# A nanobody against a nuclear transport factor 2 family protein

The nanobody covers a stretch of β-sheet and the neighbouring helices on its target, a nuclear transport factor 2 family protein from Verrucomicrobiota.

Target sequence: MNRRTLLSSLACLLLIPSCKDMTQGKGLADTAIVDFHKKFNEQKFKDIYAGSHADLKAAAKEEEFLNLLDAVHRKLGKQVKSTDATWRVNSFNFKTNVMVAQNTEFERGKGTETFTYRVSDGKAILVSYYINSSDMMLK

Starting nanobody: EVQLVESGGGLVQPGGSLTLSCAASGFTFTLAQAAWYRQAPGKKRELVAYIFHEDFPEYMKSVKGRFTISRDNAKNSVYLQMNSLRAEDTAVYYCAARRLGSLGSYWGQGTLVTVSS

The predicted pose of the binder on its target:
Amino acid sequence: MNRRTLLSSLACLLLIPSCKDMTQGKGLADTAIVDFHKKFNEQKFKDIYAGSHADLKAAAKEEEFLNLLDAVHRKLGKQVKSTDATWRVNSFNFKTNVMVAQNTEFERGKGTETFTYRVSDGKAILVSYYINSSDMMLK
Amino acid sequence: EVQLVESGGGLVQPGGSLTLSCAASGFTFTLAQAAWYRQAPGKKRELVAYIFHEDFPEYMKSVKGRFTISRDNAKNSVYLQMNSLRAEDTAVYYCAARRLGSLGSYWGQGTLVTVSS
Repeated sequence: MNRRTLLSSLACLLLIPSCKDMTQGKGLADTAIVDFHKKFNEQKFKDIYAGSHADLKAAAKEEEFLNLLDAVHRKLGKQVKSTDATWRVNSFNFKTNVMVAQNTEFERGKGTETFTYRVSDGKAILVSYYINSSDMMLK
Repeated sequence: EVQLVESGGGLVQPGGSLTLSCAASGFTFTLAQAAWYRQAPGKKRELVAYIFHEDFPEYMKSVKGRFTISRDNAKNSVYLQMNSLRAEDTAVYYCAARRLGSLGSYWGQGTLVTVSS
């Protein structure tokens, strides 16, 4: 009984990898976002940049990216709570990207944070980060 | 110098179609987020659609299913295909783009779309 169940489960997993990959990719991104917010709250901005994907490093110099995160932290404070607004998975040209948009409460304001993670080999690596916040613009 | 130049606006009958184009210059467009906004007379500027650098489009509810945002990174361009146009879509349409790592956006001059019988 267990052997037939295991073989059926394995064969099903092998036959429908994209659905499993999408769910697994979102879970990896969620874990990475928790880690991002922990480092952000600790003002470990260099650690966030150092662990980012080469695509992020090619698009933004370290100083620019660190200045962005520092400005968010100075103006809005620590992240307090985030909830998913939407998420998407795109697998194209042998690359899997997971986009997660979150509504985030900070100590001194609110914003929508949008993360894109490259997912491969059980890891989610930051490709991009954007924030939209009227509270940040007014300050 | 950074420039965003919109084109493709005009007069169209209800139910008709238009394609708006936005050509970017003066920065690397490939990783920028791009958006279309519109402003009708006497109203606030509103987001219509945006697209992340990884081709993740998002739309306001009233245009979803009728409008399609797309990008061509080789041409540093973003497009808005507008189908099934309605009088309420009459507005000046603006292209906007934001570089990764930037707090600010660049804006185009706008292109007028008039939907009228």

All structures and outcomes here come from computed models assessed at the interface, not from measurements. Numbering is sequential along each chain. Each mutant is built on and compared with the best design so far, initially the starting nanobody.

## CDR2 on the sheet, CDR3 by the helices

Q: Would the p.Phe56Asn/p.Arg98Tyr mutant be predicted to bind less well than the start?

A: Yes, far less well. Binder Phe56 in CDR2 originally rests against target Arg88, Asn90, Asn97 and Met99. Binder Arg98 in CDR3 lies on target Tyr130 and hydrogen-bonds to Asn132 and the Ile131 backbone. The mutant cannot be placed reliably, but asparagine offers less packing surface, and tyrosine probably cannot reproduce arginine's bonds.

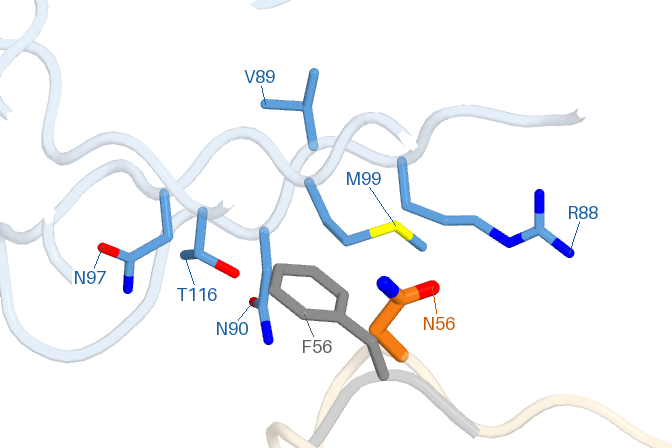
The p.Phe56Asn swap is overlaid on the earlier pose near target Arg88 and Met99, with the old side chain gray, the new orange and target residues blue. Only one of the repeated predictions is pictured each time, with dashes for its possible hydrogen bonds; the text counts only contacts that most of the models share.

Q: Up, down, or flat: predicted binding after p.Glu54Asn/p.Glu58Asp/p.Gly101Asp?

A: Sharply down, with no dependable pose. In the starting CDR2, Glu54 hydrogen-bonds to target Asn90 and Asn97, and Glu58 forms a salt bridge with target Arg88. The shorter replacements may fall short, while Asp101 in CDR3 could bring a like charge near target Glu64.

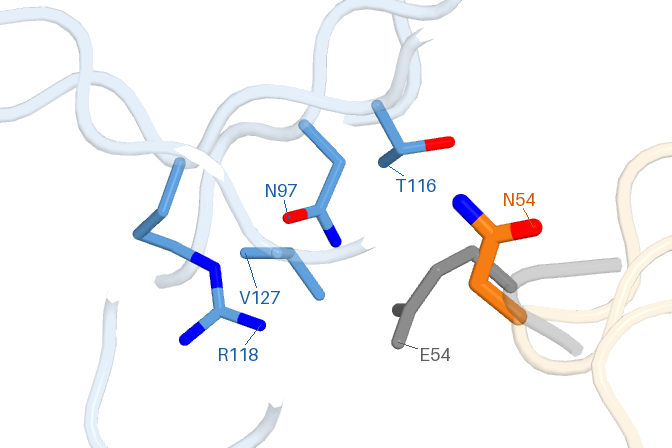
The p.Glu54Asn swap is overlaid on the earlier pose near target Asn97 and Arg118.

Q: Which direction does modelled binding move with p.Phe56Leu/p.Gly101Lys?

A: Steeply downward. Leucine may cover the sheet less fully than binder Phe56, and lysine adds bulk where binder Gly101 only grazes target Glu64 and Leu68. The new contacts are uncertain.

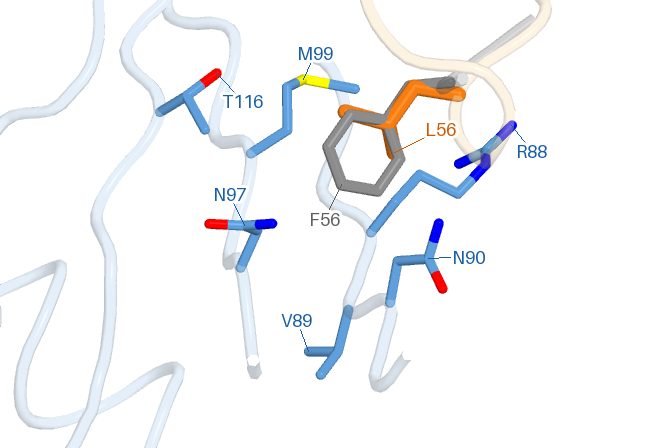
The p.Phe56Leu swap is overlaid on the earlier pose near target Asn90 and Met99.

Q: Is p.Glu58Leu/p.Leu100Phe/p.Leu103Val expected to gain or lose affinity?

A: It loses a great deal in the prediction. In the original CDR3, Leu100 nestles among target Leu56, Ala59, Ala60, Ser128 and Tyr130, and Leu103 meets target Leu68 and Met136. Reshaping both may spoil their fit, and binder Leu58 cannot form a salt bridge. No trustworthy pose emerges to test either idea.

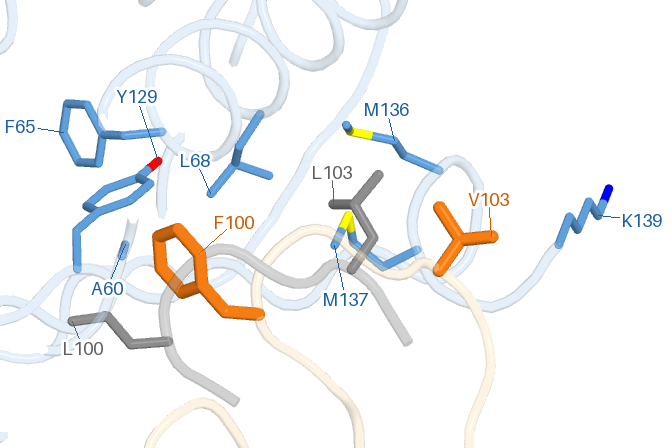
The p.Leu100Phe/p.Leu103Val swaps appear with target Phe65, Leu68 and Met136.

## CDR1 and the interface edges

Q: Would p.Ala32Tyr/p.Asp55Gln be a step backward?

A: Yes, predicted binding worsens. Binder Ala32 in CDR1 only brushes target Tyr130, as binder Asp55 does target Asn90. These faint contacts do not explain the loss, and the mutant's placement is unresolved.

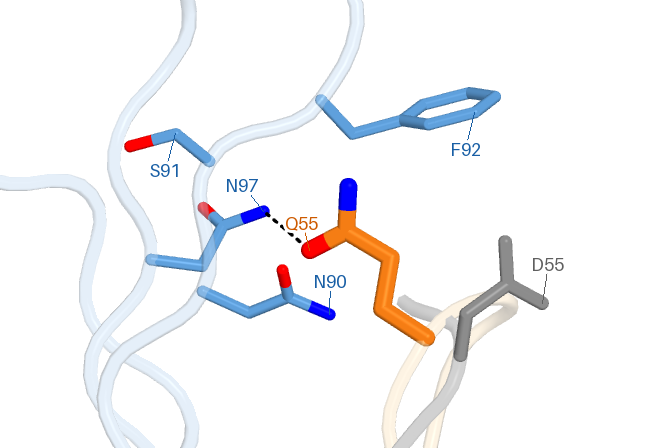
The p.Asp55Gln swap appears with target Asn90 and Phe92.

Q: Should p.Ala32Pro/p.Leu103Thr be avoided?

A: Yes, computed binding drops heavily. Proline may distort CDR1, and small, polar threonine seems a poorer partner than binder Leu103 for target Leu68 and Met136. Without a reliable pose, both remain guesses.

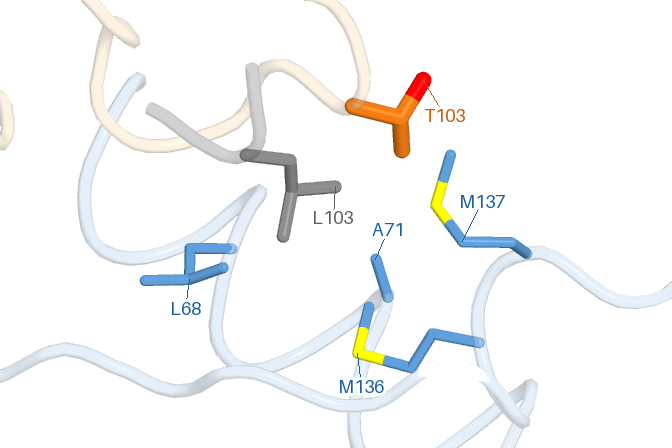
The p.Leu103Thr swap appears with target Leu68 and Met136.

## Charged and aromatic positions in CDR2 and CDR3

Q: Would p.Phe56Tyr/p.Arg99Tyr/p.Gly101Ile be expected to bind less well than the best design so far?

A: Yes, much less well, and its position is unclear. Replacing binder Arg99 removes the charge that pairs with target Glu64. The added hydroxyl at binder position 56 and bulk at 101 may also contribute.

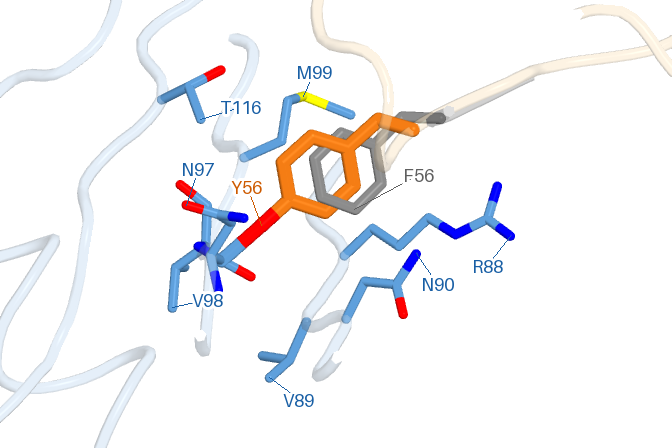
The p.Phe56Tyr swap appears with target Arg88, Asn97 and Met99.

Q: Up, down, or flat: computed binding after p.Glu54Leu/p.Arg98Ile/p.Leu100Trp?

A: Far down. Nonpolar side chains cannot make the hydrogen bonds of binder Glu54 and Arg98, and tryptophan may overfill the space around binder Leu100. The model settles on no convincing arrangement.

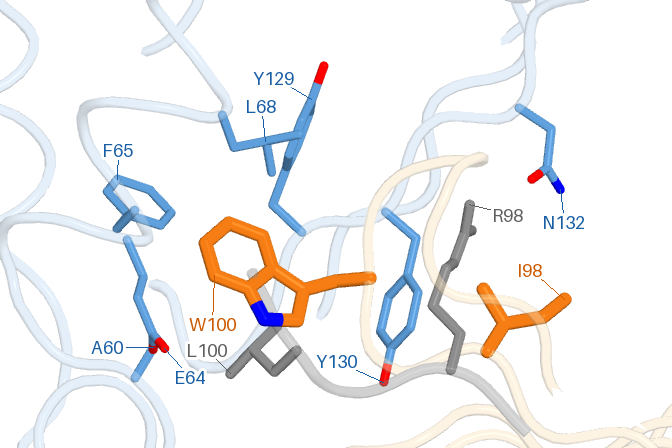
The p.Arg98Ile/p.Leu100Trp swaps appear with target Phe65, Tyr130 and Asn132.

Q: Which direction does predicted binding move with p.Asp55Glu/p.Phe56Asn/p.Gly101Ser?

A: Strongly downward. Binder Asp55 and Gly101 make little contact, so losing the Phe56 ring from the target sheet is a plausible cause, though the resulting geometry is uncertain.

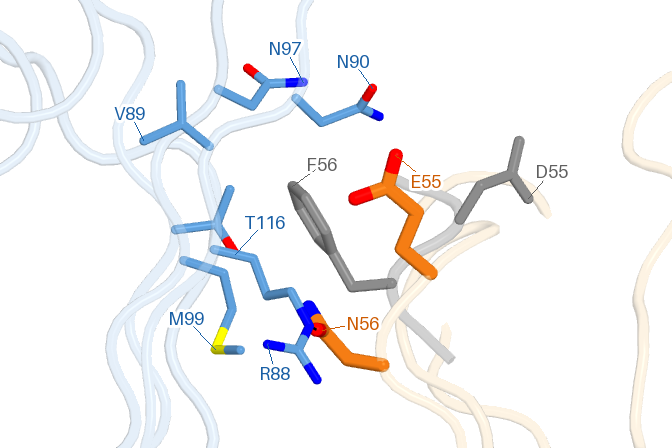
The p.Asp55Glu/p.Phe56Asn swaps appear with target Arg88, Asn90 and Met99.

Q: Does p.Phe56Trp/p.Ser105Gln gain or lose modelled affinity?

A: It gains, and both swaps are carried forward. Binder Trp56 keeps target Arg88 and Met99 as partners and trades Asn90 and Asn97 for Thr86 and Trp87. Binder Glu54 picks up target Met99, while binder Glu58 loses its salt bridge. Position 105 in CDR3 has no steady contact before or after, which suggests the broader ring helps, although neither swap is tested alone.

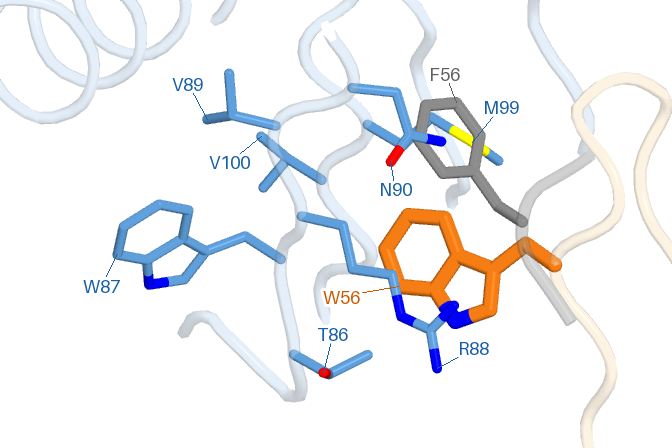
The p.Phe56Trp swap appears with target Thr86, Trp87 and Met99.

## The helical patch and the strand carrying target Tyr130

Q: Would p.Trp56Met/p.Pro57Thr/p.Leu100Phe be a step backward?

A: Yes, a large one in predicted binding. The binder gives up Trp56's ring on the sheet and Pro57, which has no lasting contact but may stiffen CDR2. Phenylalanine may also crowd binder Leu100's site by target Ala59. The complex is too uncertain to distinguish these causes.

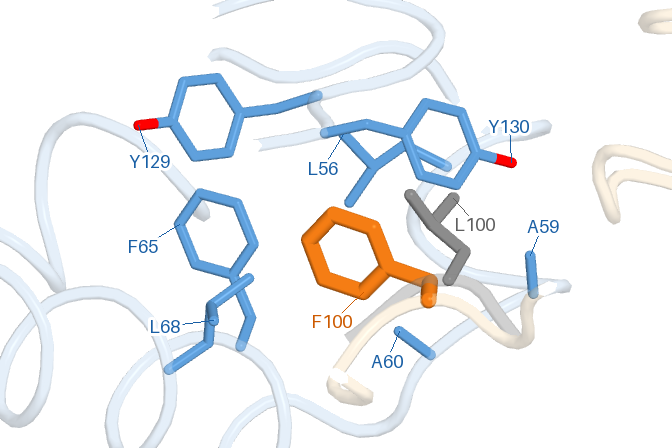
The p.Leu100Phe swap appears with target Leu56, Ala59 and Phe65.

Q: Should p.Arg99Gly/p.Leu100Trp/p.Ser102Tyr be avoided?

A: Yes, expected binding falls steeply, leaving no credible pose. Glycine cannot keep binder Arg99's salt bridge to target Glu64. Large rings replacing binder Leu100 and the previously unengaged Ser102 may also hinder CDR3's fit.

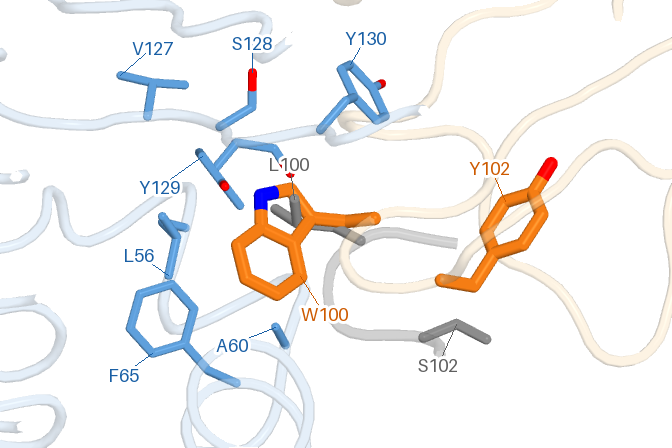
The p.Leu100Trp/p.Ser102Tyr swaps appear with target Leu56, Phe65 and Tyr130.

Q: Would p.Trp56Pro/p.Arg98Asp/p.Arg99Ala be predicted to bind less well than the best design so far?

A: Yes, by a wide margin. The binder loses the ring against target Trp87 and the arginines that engage target Asn132 and Glu64. Both loops probably suffer, though their new positions cannot be established.

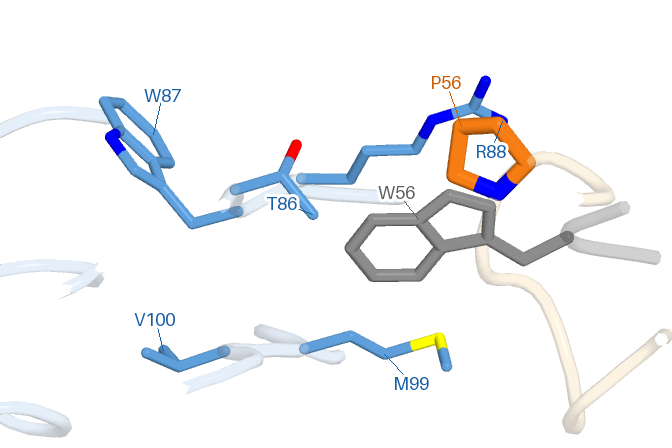
The p.Trp56Pro swap is overlaid on the earlier pose near target Trp87 and Met99.

Q: Up, down, or flat: modelled binding after p.Phe52His/p.Arg98Leu/p.Leu103Phe?

A: A long way down, with the pose in doubt. Beforehand, Phe52 in CDR2 touches target Met99 and Thr114, and binder Leu103 touches target Leu68. The swaps may disturb that packing, and leucine lacks binder Arg98's side-chain hydrogen-bond donors.

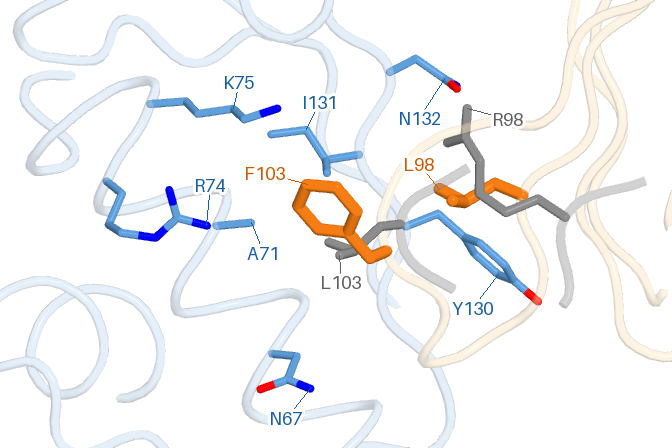
The p.Arg98Leu/p.Leu103Phe swaps appear with target Ala71, Tyr130 and Asn132.

## Across the face of the sheet

Q: Which direction does computed binding move with p.Phe52Asn/p.Trp56Met/p.Glu58Leu?

A: Strongly upward, and all three swaps are carried forward. The pose shifts. Binder Asn52 exchanges phenylalanine's packing for hydrogen bonds to target Thr116 and Ser128. Binder Met56 lies against target Asn97 and Met99. Binder Leu58, replacing an unengaged glutamate, covers target Thr86, Trp87, Met99 and Ala101, much of the tryptophan's former patch.

Elsewhere, binder Gln33 gains a hydrogen bond to the target Tyr129 backbone, and framework Tyr37 bonds to target Tyr130 and Asn132, while binder Leu31 loses contacts. Met56 and Leu58 each appear earlier in losing mutants, so the benefit probably depends on the combination.

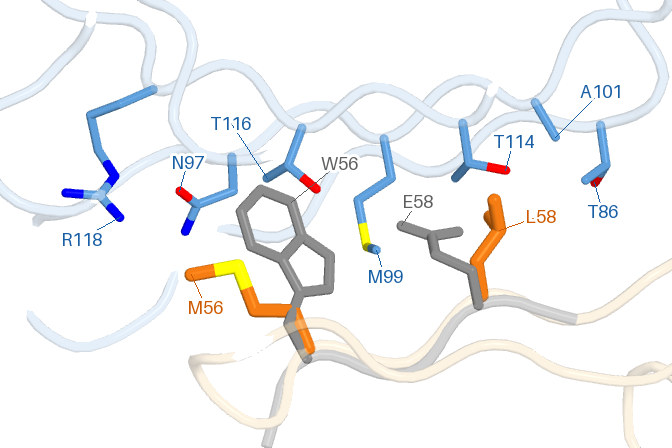
The p.Trp56Met/p.Glu58Leu swaps appear near target Thr86, Asn97 and Met99, with the old binder laid onto the new pose.

Q: Is p.Pro57Met/p.Arg98Gln/p.Leu100Asp expected to gain or lose affinity?

A: It loses much of its predicted affinity. Binder Met57 keeps the backbone hydrogen bond to target Arg88 but not proline's packing. Binder Gln98 stays on target Tyr130 but drops the bond to Ile131. Binder Asp100 retains only target Ala59, suggesting that charge suits this largely nonpolar site poorly. Binder Tyr37 also loses its hydrogen bonds, and new contacts from binder Ala35 to target Tyr130 and binder Trp107 to target Met137 do not compensate.

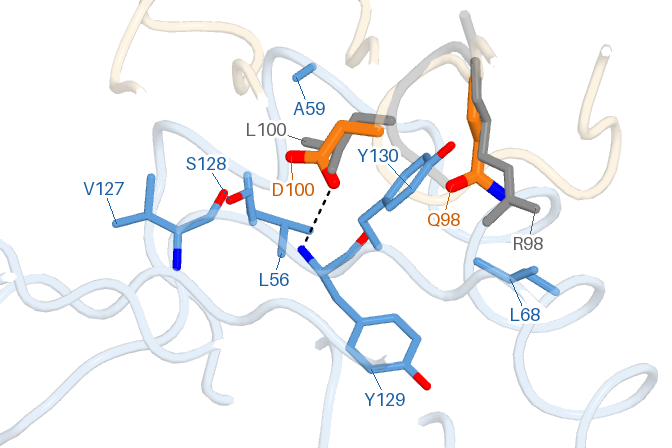
The p.Arg98Gln/p.Leu100Asp swaps appear with target Leu56, Ala59 and Tyr130.

## The whole interface

The best design overall carries p.Phe52Asn/p.Phe56Met/p.Glu58Leu/p.Ser105Gln. It has a confidently modelled interface and is predicted to bind far better than the start.

Final nanobody: EVQLVESGGGLVQPGGSLTLSCAASGFTFTLAQAAWYRQAPGKKRELVAYINHEDMPLYMKSVKGRFTISRDNAKNSVYLQMNSLRAEDTAVYYCAARRLGSLGQYWGQGTLVTVSS

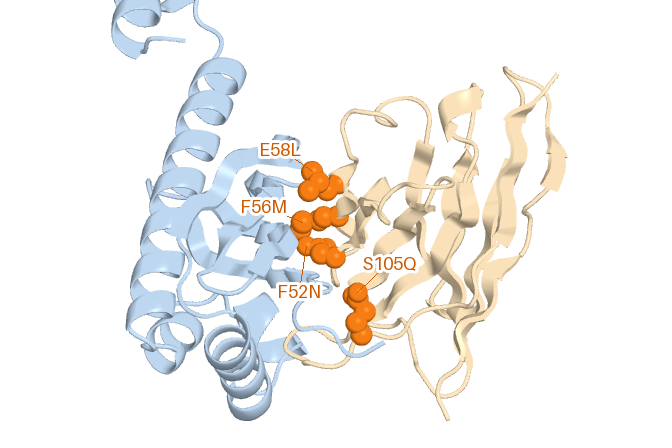
The final complex shows the target in pale blue and the binder in pale orange, with changed side chains as orange spheres.

On the target's sheet, the predictions favor a small hydrogen-bonding side chain at binder position 52 together with nonpolar Met56 and Leu58 around target Met99. Along the strand from target Tyr129 to Asn132, they favor hydrogen-bonding partners: binder Gln33, Tyr37, Arg98 and Gln105, which in the final pose reaches target Tyr130 and Asn132. By the helices, they favor leucines at binder positions 100 and 103, and Arg99 opposite target Glu64.

Every mutant combines swaps, so individual preferences are inferences. Still, the predictions argue against replacing binder Arg98 or Arg99, putting a ring or negative charge at 100, enlarging Gly101, or reshaping Leu103.